Changing an antibody Fv against sirohydrochlorin chelatase

The target was sirohydrochlorin chelatase from Tepidiphilus, possibly a single domain of it: MNTTPAVILFAHGARDPQWAEPVLAVAQQLRQSLPGAFVQPAFLEFLPPGLPEAVEVALARGHRRVVLVPVFIAVGGHLREDLPRLVDSVRAAHPDVSIEVLPALGATESVRRAMADTVLEWVVGGV

The starting design was an antibody Fv: VH: EVQLVESGGDLVKPGGSLKLSCAASGFTFSKYWMSWVRQTPDKRLEWVATINDDGSETYYPDSVKGRFTISRDNAKNTLYLQMSSLKSEDSAMYYCARNFLSYFFLFEYWGQGTLVTVSA VL: DIVMTQSPSSLTVTAGEKVTMSCTSSQSVYHFGYLEDFLTWYQQKPGQPPKVLIYWADYRDSGVPDRFTGSGSGTDFTLTISSVQAEDLAVYYCQNDANNRYTFGGGTKLELK

In silico complex, binder last:
């Protein structure tokens, strides 16, 4: 029985795979810090895996609780509608799975603090 | 329980044709990619064909491309392999396999196989 | 296509010994989006079809004993059996997936002395 939630880092995706490198780096750091945890990137468009594929891998690994972390500054525009619709379709396909959608990372105070601290380091350091 | 039962293996002459079938049960067949994998008499494994869930995409190694055709009938839960222009190197045990997690990258469940022998 | 090379071709060991076997690919089997090496280990016992042991280089399939460990990355992979048991007598195959093309290694036969 796997009691640790599966963590899915959800990002928009882009045709240029280099766009994804920051999300992939976060996933790799989490995997190193949390040995045995399931951490998987997933993308809305253009890049595999999509959300359905990532959830199916988590299920195969014994997870029944999925935590979806939107890797965005904010969730707006068409994404405000597209993400819930996509999540609902995955819930319908897997009714025995709990999917919790967390706030976008940019909505968290700790992430905004890290961004501000970085900018401050550049400005004070004369970069 | 996932079950895959192959049939249609036979002795055929070089240049001949044969159609293999695989009856699937115990899972939602139309959600899964399916494959054929063969094991030659020297025990080497060789992937032969893959078809996606709705049959719109198919994949083959160069050794069989143009000679073999994978197909599926989702209403009958049946996978097929049409083989033509058979050669002695096509002699093998042919396994029906279900791909991993409804998708690709490995073969999660295998049938017991059906034997194809190509001999003059 | 990617060539998978396994070594040794056979091993004879005493029960309880540690066994390692290798699989080398001619090109990287790493998938950028999944962040995993698309390398699978199969076990085939006499008279049976192959069975998945390990996928993505180091993830044990459900029900596979802890004594089986996969390791490696990129092009060089190892299957380790920490304490061989009688039921482990089999041929072990590695397999890759590169853009929906699949190739297998030649196998490593494990025998008990």
């Amino acid at each position: 029985m796997n009691t640790t939630p599966a963590v899915i880092l959800f990002a928009h995706g882009a045709r240029d795979p280099q766009w994804a490198e920051p999300v992939l780096a976060v996933a790799q750091q989490l995997r190193q810090s949390l040995p045995g945890a399931f951490v998987q990137p997933a993308f809305l468009e253009f890049l595999p895996p999509g959300l359905p594929e990532a959830v199916e891998v988590a299920l195969a690994r014994g997870h029944r609780r999925v935590v979806l972390v939107p890797v965005f500054i904010a969730v707006g525009g068409h994404l405000r509608e597209d993400l819930p619709r996509l999540v609902d379709s995955v819930r319908a396909a897997h009714p025995d799975v709990s999917i919790e959608v967390l706030p976008a990372l940019g909505a968290t105070e700790s992430v905004r603090r890290a961004m501000a601290d970085t900018v401050l380091e550049w400005v004070v350091g004369g970069v | 329980e996932v079950q895959l039962v192959e049939s249609g293996g036979d002795l055929v002459k070089p240049g001949g044709s044969l159609k293999l079938s695989c009856a699937a049960s115990g899972f939602t067949f139309s959600k899964y990619w399916m494959s054929w994998v063969r094991q030659t008499p020297d025990k080497r494994l060789e992937w032969v064909a893959t078809i996606n869930d709705d049959g719109s995409e198919t994949y083959y190694p160069d050794s069989v491309k143009g000679r073999f055709t994978i197909s599926r009938d989702n209403a009958k839960n049946t996978l097929y392999l049409q083989m033509s222009s058979l050669k002695s190197e096509d002699s093998a045990m042919y396994y029906c396999a279900r791909n991993f997690l409804s998708y690709f990258f490995l073969f999660e469940y295998w049938g017991q196989g059906t034997l194809v022998t190509v001999s003059a | 296509d990617i060539v998978m090379t396994q070594s040794p071709s056979s091993l004879t060991v005493t029960a309880g010994e540690k066994v390692t076997m290798s699989c080398t690919s001619s090109q990287s089997v790493y998938h950028f989006g999944y962040l995993e090496d698309f390398l699978t280990w199969y076990q085939q016992k006499p008279g049976q079809p192959p069975k998945v042991l390990i996928y993505w280089a180091d993830y044990r399939d459900s029900g596979v004993p802890d004594r089986f460990t996969g390791s490696g990355s990129g092009t060089d992979f190892t299957l380790t059996i920490s304490s061989v048991q009688a039921e482990d007598l089999a041929v072990y195959y590695c397999q890759n997936d590169a853009n929906n093309r699949y190739t297998f290694g030649g196998g490593t036969k494990l025998e008990l002395k």

The site comprised a helical stretch carrying Leu24, Gln28 and Arg31, a strand carrying Gln40, Pro41 and Phe43, a loop from Leu47 to Pro49, and another helix running through Glu53 to Arg61. CDR-L1 of the starting design lay across the first helix, the strand and the loop, while CDR-H3 and CDR-L2 met the second helix. Antibody residues are prefixed H: or L: and numbered sequentially along each chain, and target residues have no prefix. All structures and outcomes here were computed, and none was measured in an assay. Each trial was built on the incumbent, the best design up to that point, and compared with it.

Trial 1 combined H:Leu101→Tyr with L:Leu35→Phe, and predicted affinity fell sharply. H:Leu101, in CDR-H3, had rested against Glu56 and Ala60. L:Leu35, in CDR-L1, had nestled among Leu24, Gln28, Arg31 and Pro41, with its backbone hydrogen-bonded to Arg31. The variant could not be placed reliably on the target, so there were no new contacts to inspect and neither aromatic ring could be singled out.

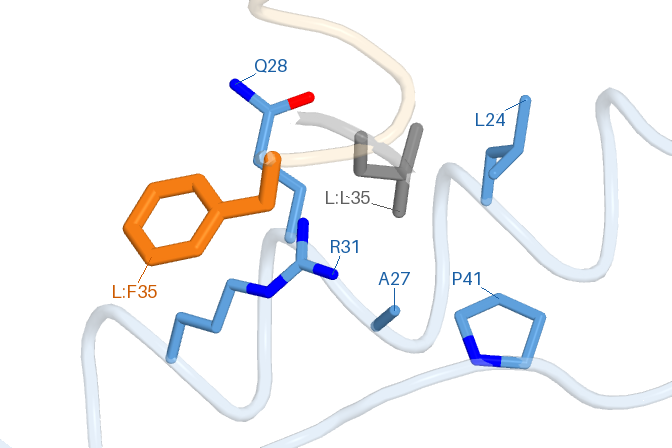
L:Leu35→Phe near Leu24, Gln28, Arg31 and Pro41, with the old side chain in gray, the new one in orange and target residues in blue. Throughout, dashed lines are the polar contacts of just the one model drawn; only those that persist from model to model count as bonds in the text.

Trial 2 made L:His31→Val and L:Glu36→Trp, both in CDR-L1. The modelled interaction became much weaker. The histidine had touched Pro48, and the glutamate had formed a salt bridge with Arg31. No dependable arrangement of the complex emerged. Replacing an acid with a bulky, neutral indole beside an arginine may have been costly, although the valine could also have contributed.

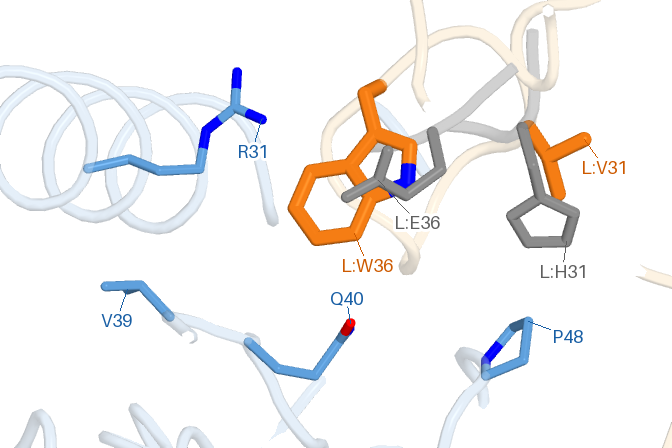
L:Glu36→Trp and L:His31→Val, with Arg31, Gln40 and Pro48.

Trial 3, with L:Tyr34→Thr and L:Glu36→Ile, was predicted to bind far more weakly. L:Tyr34 had lain against Pro49 and made a backbone hydrogen bond to Arg31. Threonine offers little of the flat surface that an aromatic ring presents to proline, and isoleucine cannot pair with a positive charge. Either loss might have mattered, but the variant's position on the target was too uncertain to tell.

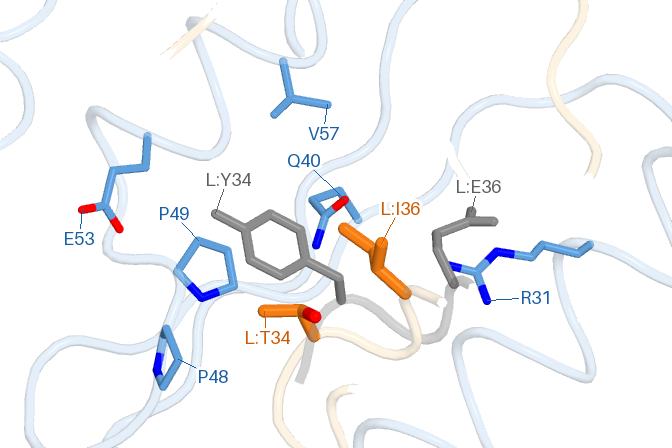
L:Tyr34→Thr and L:Glu36→Ile, with Arg31, Pro48 and Pro49.

Trial 4 introduced H:Tyr103→Arg and L:Tyr34→Glu, and it underperformed badly in silico. H:Tyr103, in CDR-H3, had leaned on Glu53 and Glu56. Arginine might seem a natural partner for those acids, but the accompanying change put a negative charge near Glu53 and removed the ring beside Pro49. With no credible model of the complex, the two effects could not be separated. The starting design remained the incumbent.

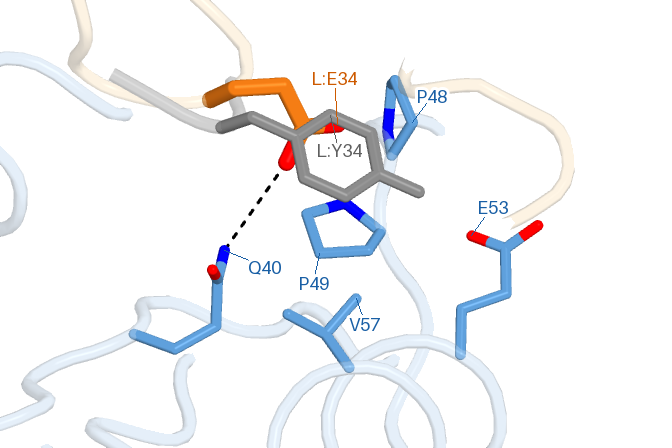
L:Tyr34→Glu, with Pro48, Pro49, Glu53 and Val57.

Trial 5 made the single change L:Gly33→Leu, and predicted affinity rose. The glycine, in CDR-L1, had only grazed its neighbours, among them Phe43, Pro48 and Pro49. Leucine settled against Phe43, Leu47 and Pro48, and its backbone formed a hydrogen bond to Gln40. It probably filled a hydrophobic recess that glycine had left empty, outweighing the contact that L:His31 lost with Pro48. This design became the incumbent.

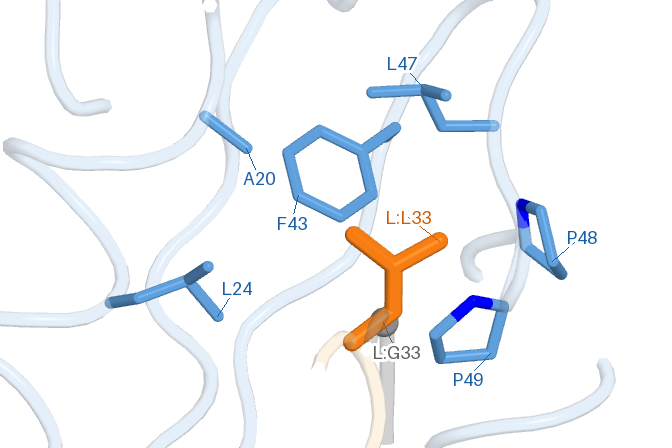
L:Gly33→Leu, with Phe43, Leu47, Pro48 and Pro49.

Trial 6 paired L:Tyr30→Gln with L:Leu35→Phe. Predicted affinity was much lower. In the incumbent, L:Tyr30 of CDR-L1 only brushed Gln28, while L:Leu35 kept its place between the first helix and Pro41. The variant found no well-defined position, and the contacts did not reveal which change was responsible.

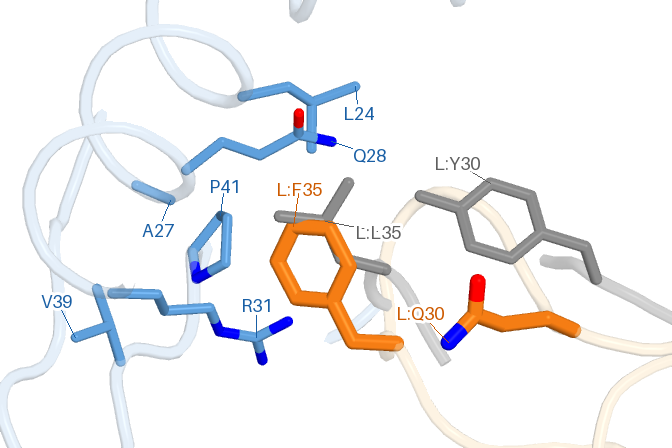
L:Leu35→Phe and L:Tyr30→Gln, with Leu24, Gln28, Arg31 and Pro41.

Trial 7 made L:Leu35→Phe alone, which left predicted affinity about the same. The ring kept the leucine's neighbours and also reached Ala27, and L:Leu33 gained contact with Leu24. However, the backbone hydrogen bond from position 35 to Arg31 disappeared, as did the salt bridge between L:Glu36 and Arg31. Gains and losses apparently cancelled, and leucine was retained. Because phenylalanine was tolerated in this incumbent, the drop in trial 6 pointed to L:Tyr30→Gln or to the combination.

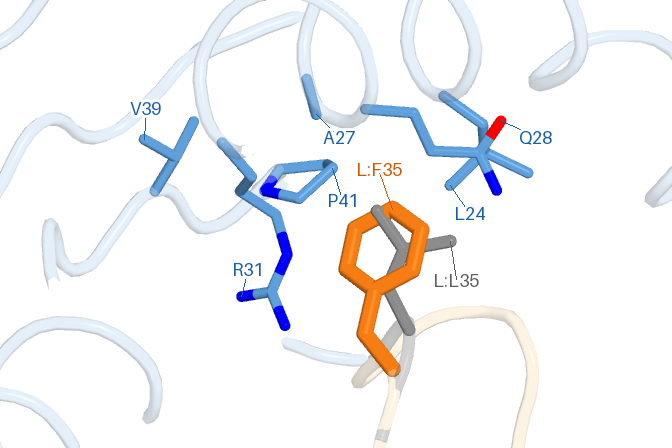
L:Leu35→Phe, with Leu24, Ala27, Gln28, Arg31 and Pro41.

Trial 8 brought together L:Leu35→Glu and L:Glu36→Tyr, and the modelled interaction weakened greatly. L:Glu36 had by then been bridging both Arg31 and Arg61. The changes effectively moved the acid back one position, from between these arginines into the largely nonpolar niche by Leu24 and Pro41. No trustworthy complex resulted, plausibly because a carboxylate is costly to bury and tyrosine could not replace the salt bridges.

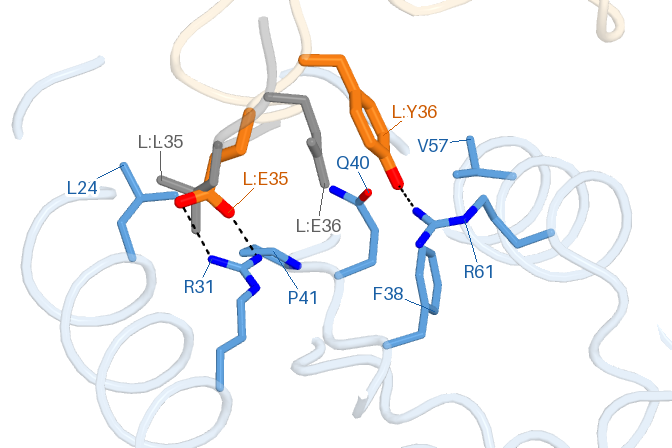
L:Leu35→Glu and L:Glu36→Tyr, with Leu24, Arg31, Pro41 and Arg61.

Trial 9 carried L:Phe32→Ile and L:Tyr34→Trp and was predicted to bind more tightly. L:Phe32, in CDR-L1, had touched Pro17 and Leu24, whereas isoleucine scarcely reached Leu24. L:Tyr34 had contacted Pro48, Pro49 and Glu53, forming a hydrogen bond to the last. Tryptophan gave up that bond and Pro48, but kept Pro49, Glu53 and the backbone bond to Arg31, and extended to Gln40, Ala54 and Val57. The broader indole surface was a plausible source of the gain, though neither change was tried alone. Both passed into the new incumbent.

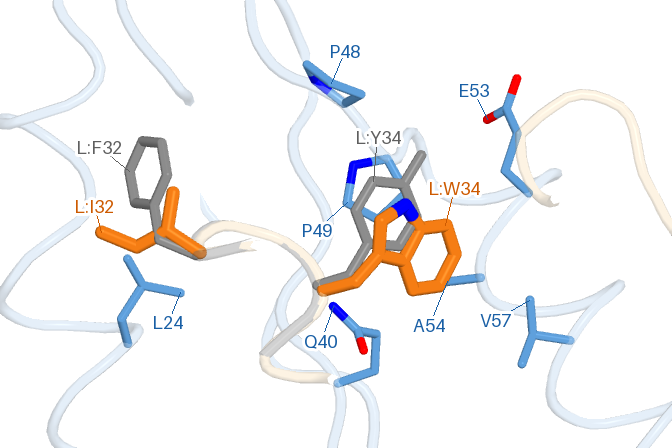
L:Tyr34→Trp and L:Phe32→Ile, with Leu24, Gln40, Pro49, Glu53, Ala54 and Val57.

In trial 10, H:Asn99→Asp and L:Ala98→Val lowered predicted affinity. These positions, in CDR-H3 and CDR-L3 respectively, had no consistent contact with the target before or after. L:Trp34 lost touch with Ala54, but the contacts did not really explain the result. An indirect effect on loop shape or charge was possible, and both changes were dropped.

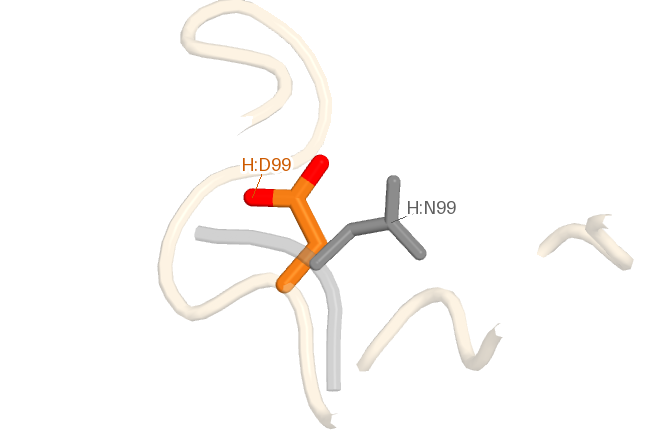
H:Asn99→Asp, with no target residue close enough to be drawn.

Trial 11 made H:Phe100→Trp, with no appreciable change in the modelled interaction. Both rings lay against Ala60 at this CDR-H3 position, so the extra bulk found no new partner. L:Trp34 again lost Ala54, which suggested that this contact alone had not decided trial 10. The phenylalanine stayed.

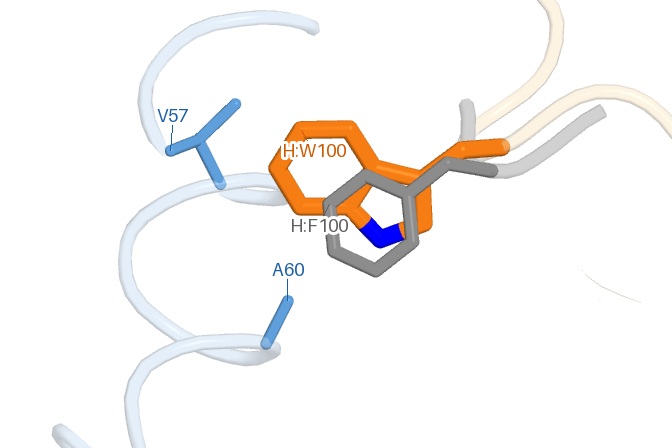
H:Phe100→Trp, with Val57 and Ala60.

Trial 12 combined L:Glu36→Asp with L:Asn99→Ser and outperformed the incumbent in silico. Glutamate had formed salt bridges with Arg31 and Arg61, and the shorter aspartate kept only the one to Arg61. Position 99, in CDR-L3, made no lasting target contact as either residue. The contacts therefore offered no clear reason for the gain, although a less flexible acid may cost less to hold in place. Both changes were carried forward.

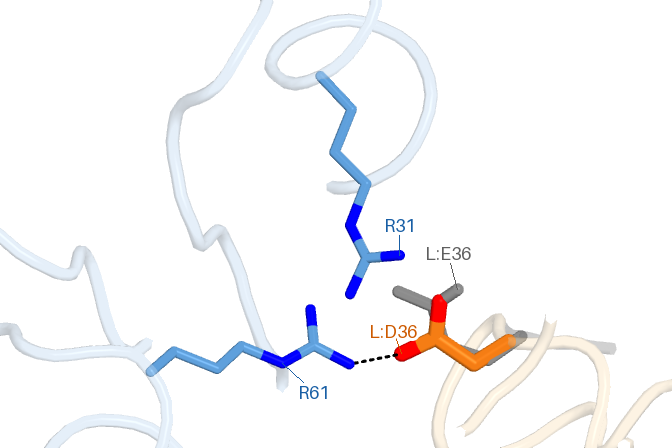
L:Glu36→Asp, with Arg31 and Arg61.

Trial 13 made L:Tyr59→Ile in CDR-L2, and the modelled interaction grew weaker. Tyrosine had lain along Arg61 and hydrogen-bonded to its backbone. Isoleucine still touched the arginine but had no hydroxyl with which to make that bond, a likely reason for the decline. Elsewhere, H:Tyr103 gained contact with Pro48 and H:Leu101 lost Val57. The incumbent was kept.

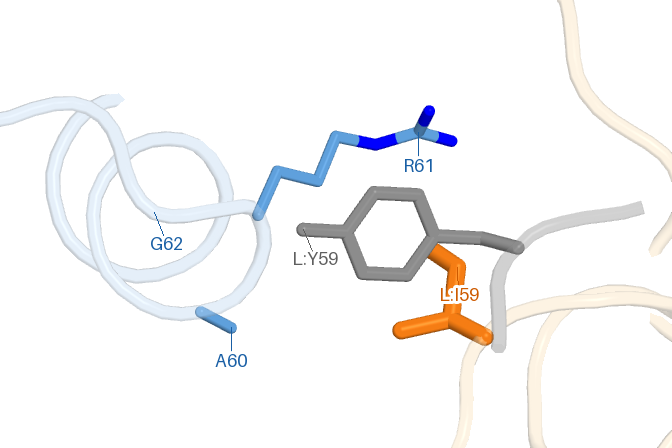
L:Tyr59→Ile, with Ala60, Arg61 and Gly62.

With L:Ile32→Met and L:Leu35→Trp in trial 14, predicted affinity fell steeply. The isoleucine had been only marginally in contact with Leu24, while the leucine was enclosed by Leu24, Gln28, Arg31 and Pro41. The variant could not be positioned with any certainty. A niche that accepted leucine and phenylalanine may have been too small for tryptophan, though a role for the methionine was not excluded.

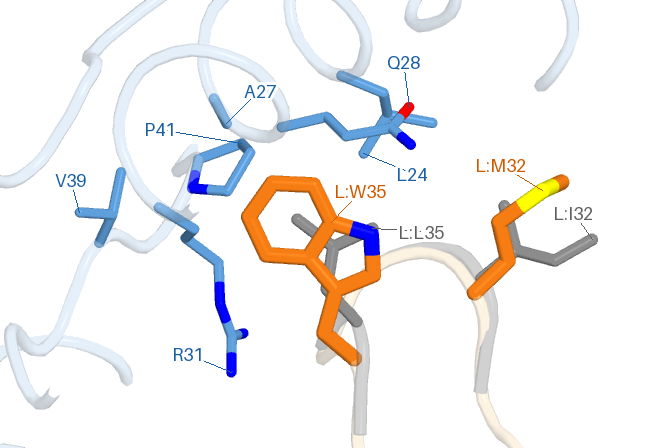
L:Leu35→Trp and L:Ile32→Met, with Leu24, Gln28, Arg31 and Pro41.

Trial 15 made L:Asp36→Glu and L:Trp56→Leu, and the variant was predicted to bind more weakly. Glutamate restored the salt bridge to Arg31 alongside that to Arg61, and the framework residue L:Tyr55 gained a hydrogen bond to the backbone of Ala60. In CDR-L2, however, L:Trp56 had rested on Val57, and leucine made only glancing contact with Val57 and Arg61. The lost packing, the longer acid or both could have been responsible. As in trial 12, the design with the additional salt bridge had the lower predicted affinity.

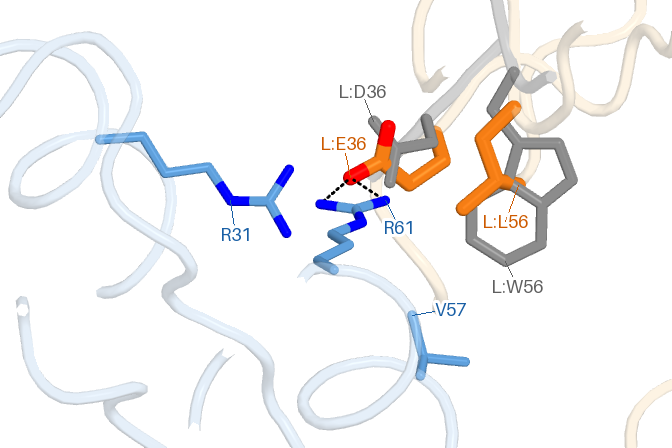
L:Asp36→Glu and L:Trp56→Leu, with Arg31, Val57 and Arg61.

The best design overall was the one from trial 12: VH: EVQLVESGGDLVKPGGSLKLSCAASGFTFSKYWMSWVRQTPDKRLEWVATINDDGSETYYPDSVKGRFTISRDNAKNTLYLQMSSLKSEDSAMYYCARNFLSYFFLFEYWGQGTLVTVSA VL: DIVMTQSPSSLTVTAGEKVTMSCTSSQSVYHILWLDDFLTWYQQKPGQPPKVLIYWADYRDSGVPDRFTGSGSGTDFTLTISSVQAEDLAVYYCQNDASNRYTFGGGTKLELK

It carried L:Phe32→Ile, L:Gly33→Leu, L:Tyr34→Trp, L:Glu36→Asp and L:Asn99→Ser, with the heavy chain unchanged. It was predicted to bind far more tightly than the starting design, although confidence in its modelled interface was only moderate.

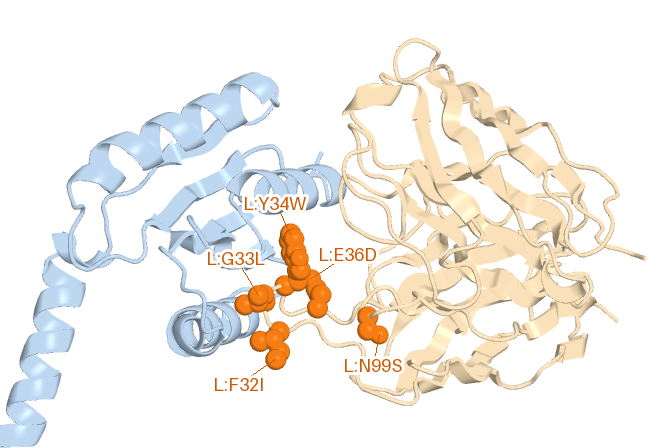
The whole final complex, with the target in pale blue, the binder in pale orange and the side chains that differ from the start as orange spheres.

Against this target, the predictions favored an interface centred on light-chain positions 33 to 36. They favored leucine at 33 against Phe43, Leu47 and Pro48, the only gain traced to a single change. The best design also had a large aromatic at 34 spanning Pro49 to Val57, a leucine at 35 by Leu24 and Pro41, where phenylalanine did about as well, and a short acid at 36 facing Arg61. Backbone hydrogen bonds tied this segment to Gln40 and Arg31. Around it, the predictions supported keeping L:Tyr59 at Arg61 and, less directly, L:Tyr30 at Gln28, L:Trp56 on Val57, and the hydrophobic and aromatic side chains of CDR-H3 along the second helix. They argued against threonine or glutamate at light-chain position 34, glutamate or tryptophan at 35, and bulky neutral residues at 36, with the caution that each of these was tried only alongside another change.